Variants of a minibinder against a Bacteriovoracales HIT domain protein

The surface this binder covered, on a HIT domain-containing protein from Bacteriovoracales, had two parts. On one side, helices presented a leucine and a phenylalanine among charged side chains. On the other lay a largely polar stretch of loops.

Target sequence: MKINERIEKDSEFLKTLNLSELRLLKDGELDWFVLIPLRENMIEWCDLPMEDQVELTREIDFLSKSLKELGYDKVNIGSLGNIVSQLHIHVIGRRKSDRAWPAPIWGTQSLEEFSQARVEFWKEKFSKAQ

Starting minibinder, 86 residues: SEVEKQLQAIYLQVKAQAKSPSDFLDLLIKEFIAFGQEQKALIIAKSKAEGWTALEEKQAIHKLYRLVNKYFKDNYVEFKKWFESQ

Predicted structure:
């Protein structure tokens, strides 16, 4: 199962979950997860078998709770796929003070540079999870 | 800055208590959330007392959380390097 090259370029690997590869988008300000179900030829959420849709929901729940533990005000969840058609789900920590509130975060630029420290943090946080 | 000095003091305090990188991370999360909330409350109080616009207040809180989030991640990496060198 191959991850789309644009997703690989724009994000860093964190962990392989039960269904999905979990990646961290290269954003310097927000914690922005991307879940990629490791199933061949999946474009839409509805393409997944129901049992996989349930597992995806469990993975989103896990990430959402992890973001809330860090004090984010909201969690945004979305699957767009207008540029990269391979099914991937965004799970994003938001603050009422963040750079784009209340607008969606897509298309905005971080004021901070992305760093490997952000990857190392989440790898450790998730090393004992599941 | 005064905020940065306080963040560094929190790092040193948590470092002295932590028994592992995982333990450090758990302790740091609690302390940085509490610190961010305290500093946000101080910004809001100052904003109210000085009559700031809603935008000015939002920008100050945004700057606070950019700084807190950066130190949070950087402090974990610093601790892990130190711990592994022991």
């Amino acid at each position: 199962m191959k991850i789309n090259e644009r997703i690989e370029k724009d994000s860093e690997f964190l962990k392989t979950l039960n269904l999905s590869e979990l990646r961290l988008l290269k954003d310097g300000e927000l914690d922005w997860f991307v879940l990629i179900p490791l199933r061949e030829n999946m474009i839409e959420w509805c393409d997944l078998p129901m049992e996989d849709q349930v597992e995806l929901t469990r993975e989103i729940d896990f990430l959402s709770k992890s973001l809330k533990e860090l004090g984010y005000d909201k969690v945004n969840i979305g699957s767009l796929g207008n540029i990269v058609s391979q099914l991937h789900i965004h799970v994003i920590g938001r603050r009422k003070s963040d750079r784009a509130w209340p607008a969606p975060i897509w298309g905005t630029q971080s004021l901070e540079e992305f760093s490997q420290a952000r990857v190392e943090f989440w790898k450790e946080k998730f090393s004992k999870a599941q | 800055s005064e905020v940065e000095k306080q963040l560094q003091a929190i790092y040193l305090q948590v470092k002295a208590q932590a028994k592992s990188p995982s333990d450090f991370l758990d302790l740091l999360i609690k302390e940085f959330i509490a610190f961010g909330q305290e500093q946000k409350a101080l910004i809001i109080a100052k904003s109210k007392a000085e009559g700031w616009t809603a935008l000015e207040e939002k920008q100050a809180i945004h700057k606070l959380y950019r700084l807190v989030n950066k130190y949070f991640k950087d402090n974990y990496v610093e601790f892990k390097k130190w711990f592994e060198s022991q």

All structures and changes in binding described here were computed, and none was measured at the bench.

At the start, binder helix 2 lay against the target's helical patch around Leu70 and Phe121, while helix 3 ran from the target loops at Ser97 and Glu29 to that same patch. Each trial made one mutation in the template, meaning the best binder up to that point.

With I61P in place, the binder was predicted to fall far short of the template. Ile61, in helix 3, had rested against target Ser97, and the proline variant could not be placed reliably on the target. Proline lacks a backbone amide hydrogen, so it probably disturbed the helix itself.

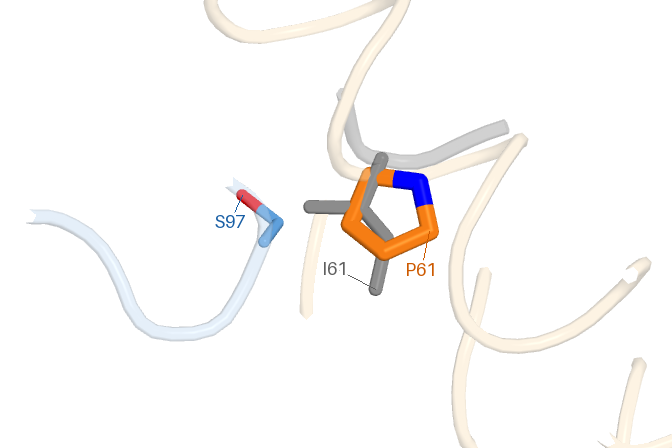
I61P beside target Ser97, with the old side chain in gray, the new one in orange and the target in blue. Each close-up shows one of several predicted models, with close polar atoms joined by dashes; some don't hold up in repeat predictions, and the text doesn't count them.

Introduced into the same helix, K58N gave a much lower predicted affinity. Lys58 had touched target Ser97 and hydrogen-bonded to the backbone of Trp101. No trustworthy complex emerged with asparagine, which may be too short to make that bond.

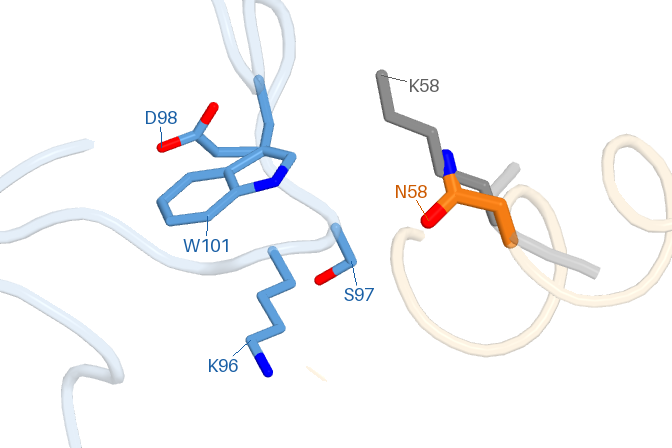
K58N with target Lys96, Ser97, Asp98 and Trp101.

P21Y, in helix 2, was expected to weaken the complex severely. Pro21 had only grazed target Glu124, so its contacts did not explain why the variant had no well-defined binding mode. The proline may have helped shape the start of its helix.

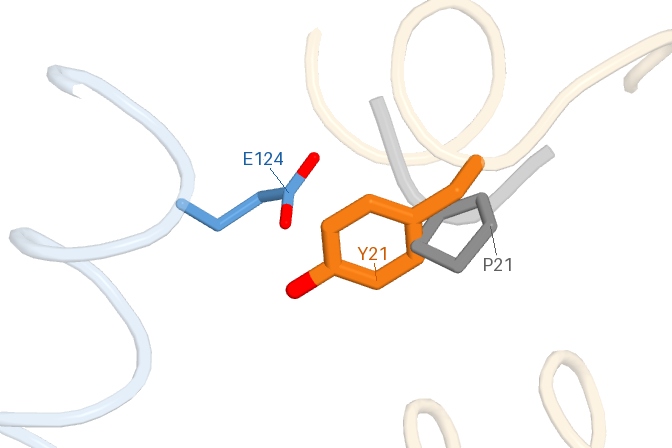
P21Y near target Glu124, with the variant superposed on the earlier design's pose.

In the next trial, L25E was predicted to weaken binding greatly. Leu25, in helix 2, had sat against target Phe121, Glu124 and Lys125, and the variant's placement was uncertain. A carboxylate would presumably be unwelcome between an aromatic ring and another glutamate.

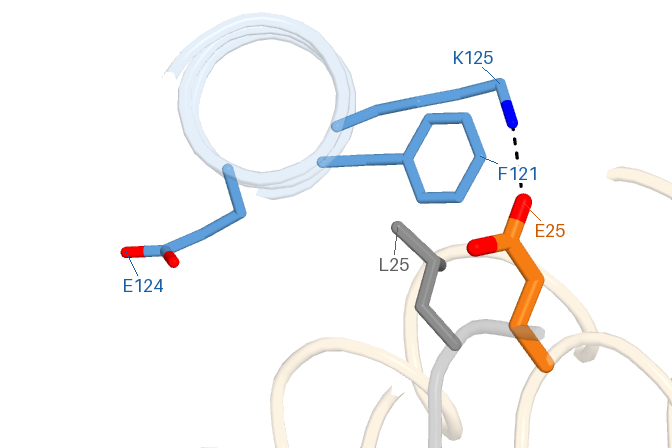
L25E with target Phe121, Glu124 and Lys125.

Next came I33T, and the computed affinity improved. Ile33, in helix 2, had leaned on target Leu70, whereas threonine only brushed Glu69, Leu70 and Gly71. Elsewhere, binder Asn69 gained a hydrogen bond to target Asp31. A smaller, more polar residue at this edge may have let the binder settle more favorably. I33T was carried into the template.

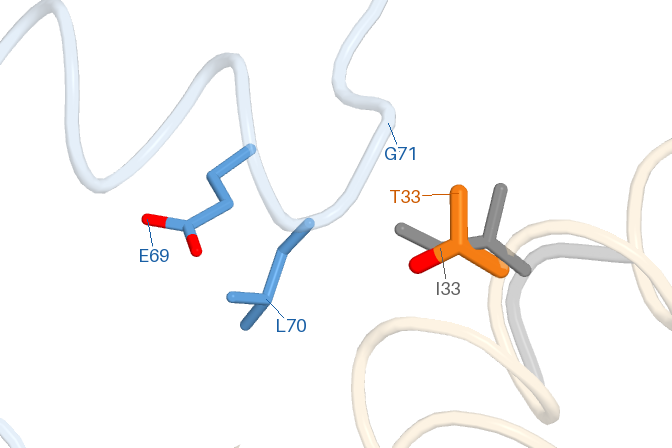
I33T with target Glu69, Leu70 and Gly71.

With L25F added, the modelled binder underperformed this new template. Phenylalanine kept the contact with target Lys125 but exchanged Phe121 and Glu124 for Glu69 and Leu70. Binder Ile29 came away from target Phe121 and Lys125, and the backbone hydrogen bond from binder Ser22 to target Glu124 broke. The larger ring seemed to shift the binder, and new contacts along helix 3 apparently did not compensate.

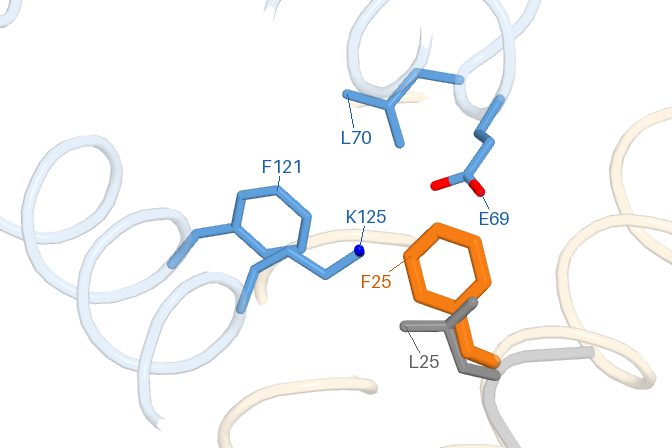
L25F with target Glu69, Leu70, Phe121 and Lys125, the old binder superposed on the new pose.

Placed in helix 3, N69V gave a badly compromised predicted affinity. Asn69 had hydrogen-bonded to target Asp31, Tyr72 and Arg118, and the variant yielded no reliable complex. A valine side chain can make none of those bonds, which likely left this polar cluster unsatisfied.

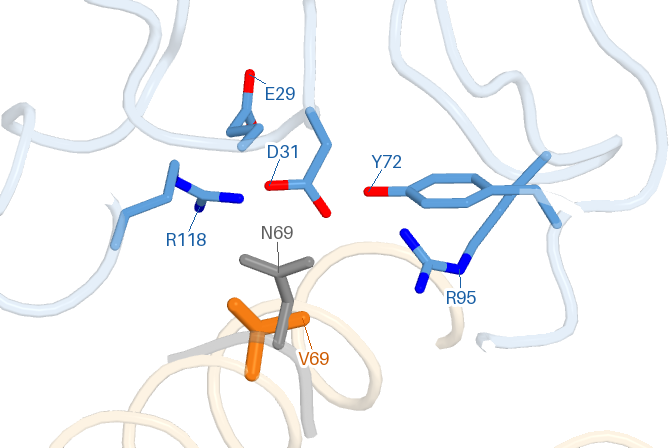
N69V with target Glu29, Asp31, Tyr72, Arg95 and Arg118.

L25A was expected to weaken the complex sharply. Of leucine's target partners, alanine retained only a faint touch on Phe121. Binder Lys40 gained a salt bridge to target Asp73, but the binder lost its Ser22 hydrogen bond and the contact of its Arg66 with target Glu29. A methyl group was probably too small to fill the site.

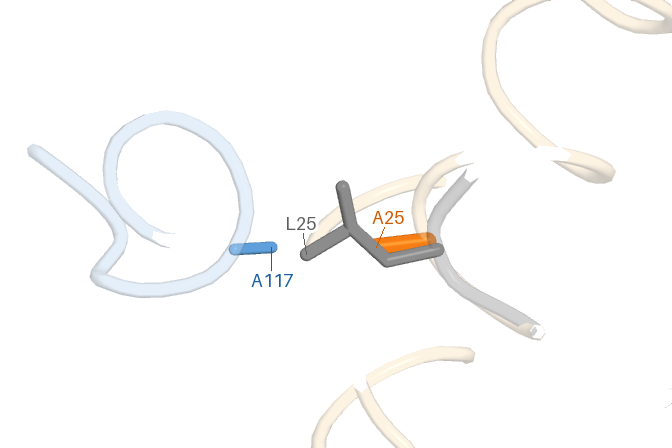
L25A with target Ala117, the old binder superposed on the new pose.

In helix 3, K73L was predicted to reduce binding greatly. Lys73 had formed a salt bridge with target Asp31 and lain along Ala117, Arg118 and Phe121. Leucine kept only Ala117 and Arg118, and binder Asn69 also lost its bond to target Asp31. Pairing with that aspartate seemed to outweigh any repulsion between the lysine and target Arg118.

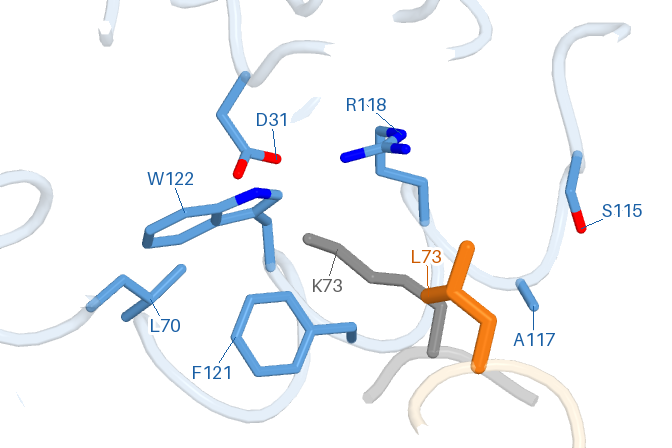
K73L with target Asp31, Ala117, Arg118, Phe121 and their neighbors.

Then came R66Y, and the computed affinity fell steeply. Arg66, in helix 3, had touched target Glu29 and Leu111 and made a salt bridge with Glu112. Tyrosine engaged only Glu112, through packing and a hydrogen bond, while binder Ser22, His62 and Asn69 all lost contacts. The rigid ring may have fitted poorly against these loops.

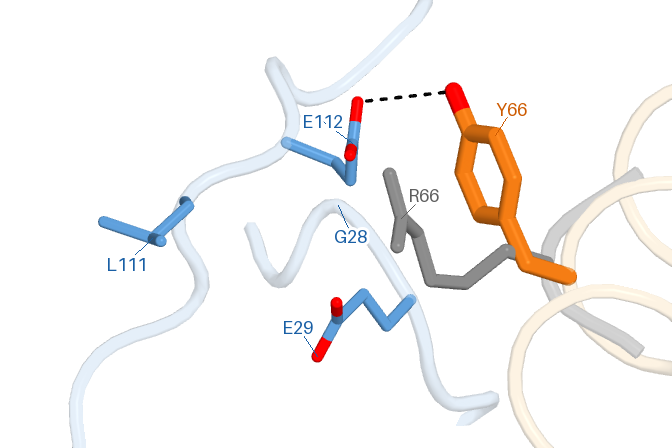
R66Y with target Gly28, Glu29, Leu111 and Glu112.

With L25V in place, the binder was predicted to outbind the template. Valine kept leucine's contacts with target Phe121, Glu124 and Lys125. Around it, binder Pro21 and Thr33 settled against target Glu124 and Leu70 respectively, and binder Asp26 gained a salt bridge to target Lys125. The shorter side chain probably let helix 2 approach more closely while still filling the site. L25V joined I33T in the template.

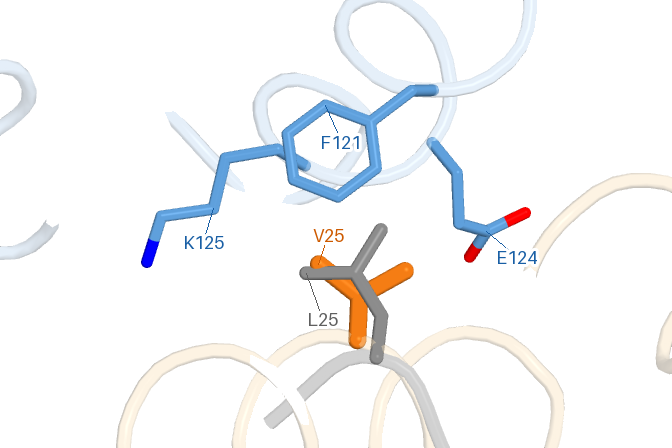
L25V with target Phe121, Glu124 and Lys125.

Introduced into that template, R66N gave about the same predicted affinity. Asparagine gave up target Leu111 and the salt bridge to Glu112, but still touched both glutamates and hydrogen-bonded to Glu29. The positive charge thus appeared dispensable, suggesting that tyrosine's trouble had been its shape. The template kept Arg66.

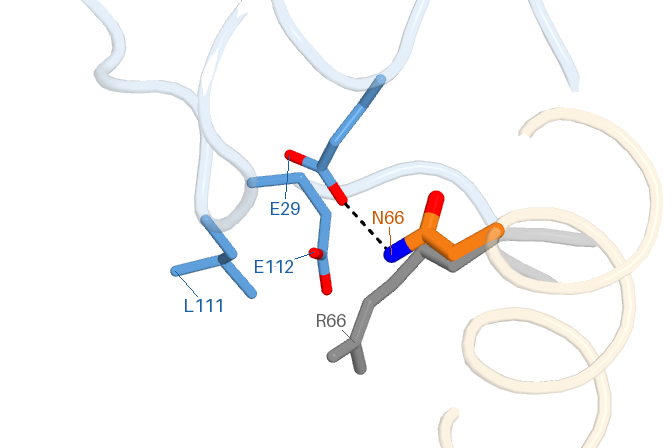
R66N with target Glu29, Leu111 and Glu112.

Y65D, in helix 3, was expected to leave the complex about as strong as before. Tyr65 had rested on target Arg95. Aspartate kept that contact, adding a salt bridge to it and a hydrogen bond to Ser97, while binder Thr33 drew back from target Leu70. The cost of desolvating the charge may have offset the new bonds. Tyr65 stayed.

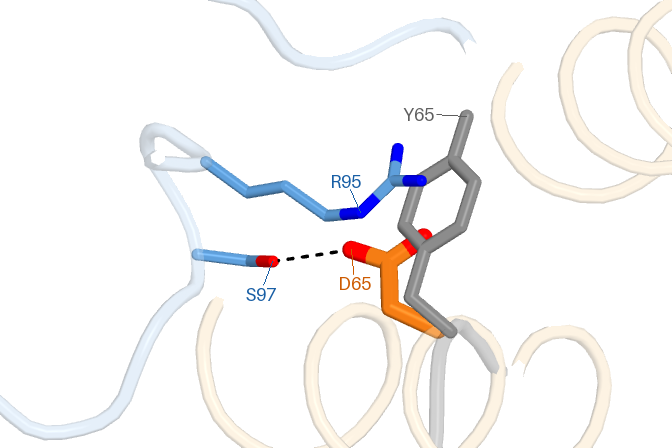
Y65D with target Arg95 and Ser97.

Further along helix 3, Y76N was predicted to weaken binding drastically. Tyr76 had covered target Glu120, Phe121 and Glu124 and hydrogen-bonded to the last of these. The variant had no dependable placement, probably because asparagine offers neither the ring's surface nor its reach.

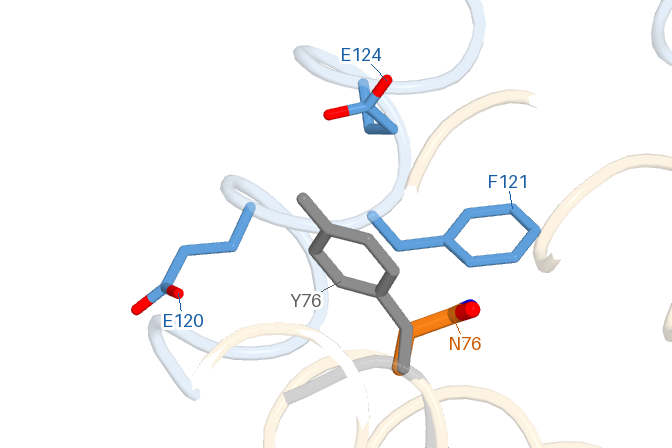
Y76N with target Glu120, Phe121 and Glu124, the variant superposed on the earlier design's pose.

F72M followed, and the computed affinity improved. Like Phe72 before it, this helix 3 methionine lay against target Leu70 and Phe121, so the contacts did not explain the gain. A flexible side chain may simply have fitted the patch better. F72M was carried forward.

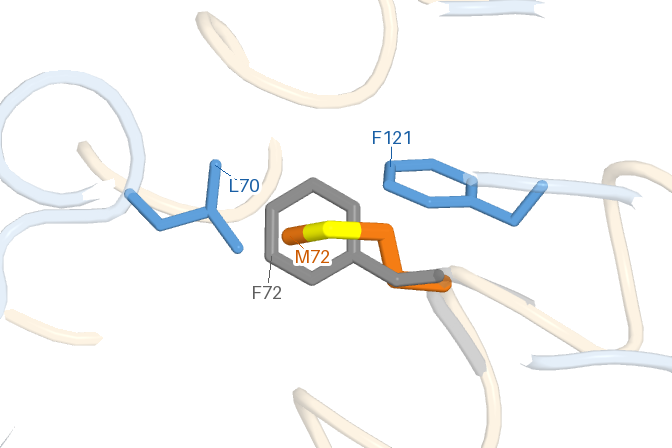
F72M with target Leu70 and Phe121.

With V25Y in place, the modelled binder fell behind the template. Tyrosine kept valine's partners and added a hydrogen bond to the backbone of target Phe121. However, binder Pro21 and Ser22 lost their hold on target Glu124, and binder Asp26 lost its salt bridge to target Lys125. As with phenylalanine, bulk seemed to displace the neighbors.

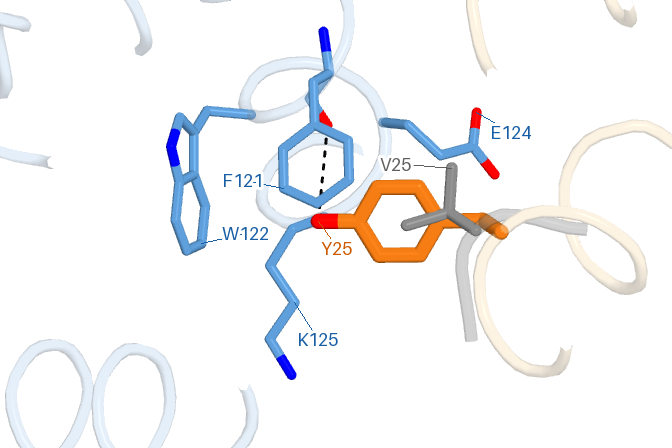
V25Y with target Phe121, Trp122, Glu124 and Lys125.

Introduced into helix 3, Y76R gave a far lower predicted affinity. The ring that had covered target Glu120, Phe121 and Glu124 was gone, and no convincing complex emerged. Although arginine could in principle pair with either glutamate, charge appeared to be no substitute for aromatic packing.

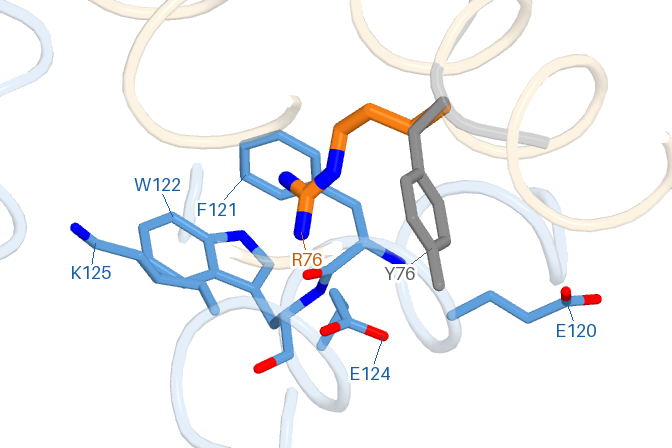
Y76R with target Glu120, Phe121, Trp122, Glu124 and Lys125.

The best design in the series was I33T+L25V+F72M. Its interface was modelled with confidence, and it was predicted to bind far better than the starting minibinder.

Final sequence: SEVEKQLQAIYLQVKAQAKSPSDFVDLLIKEFTAFGQEQKALIIAKSKAEGWTALEEKQAIHKLYRLVNKYMKDNYVEFKKWFESQ

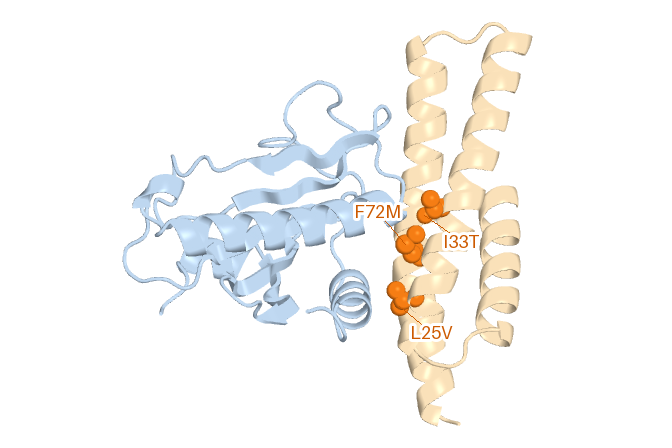
The final complex, with the target in pale blue, the binder in pale orange and the side chains of I33T+L25V+F72M as orange spheres.

Overall, the predictions favored a binder that covered target Leu70 and Phe121 with well-sized hydrophobic side chains: valine at binder position 25, methionine at 72 and the tyrosine ring at 76, with a small threonine at 33 on the rim. At position 25, valine outranked leucine, aromatic rings did worse, and alanine and glutamate did far worse.

On the polar side, they favored binder Asn69 and Lys73 facing target Asp31, and binder Lys58 reaching the backbone of target Trp101. Binder position 65 accepted tyrosine or aspartate, and 66 arginine or asparagine, but not tyrosine. The other changes to avoid, by these predictions, were hydrophobic replacements at 69 or 73, loss of the ring at 76, a proline at 61 within helix 3, and a tyrosine in place of Pro21.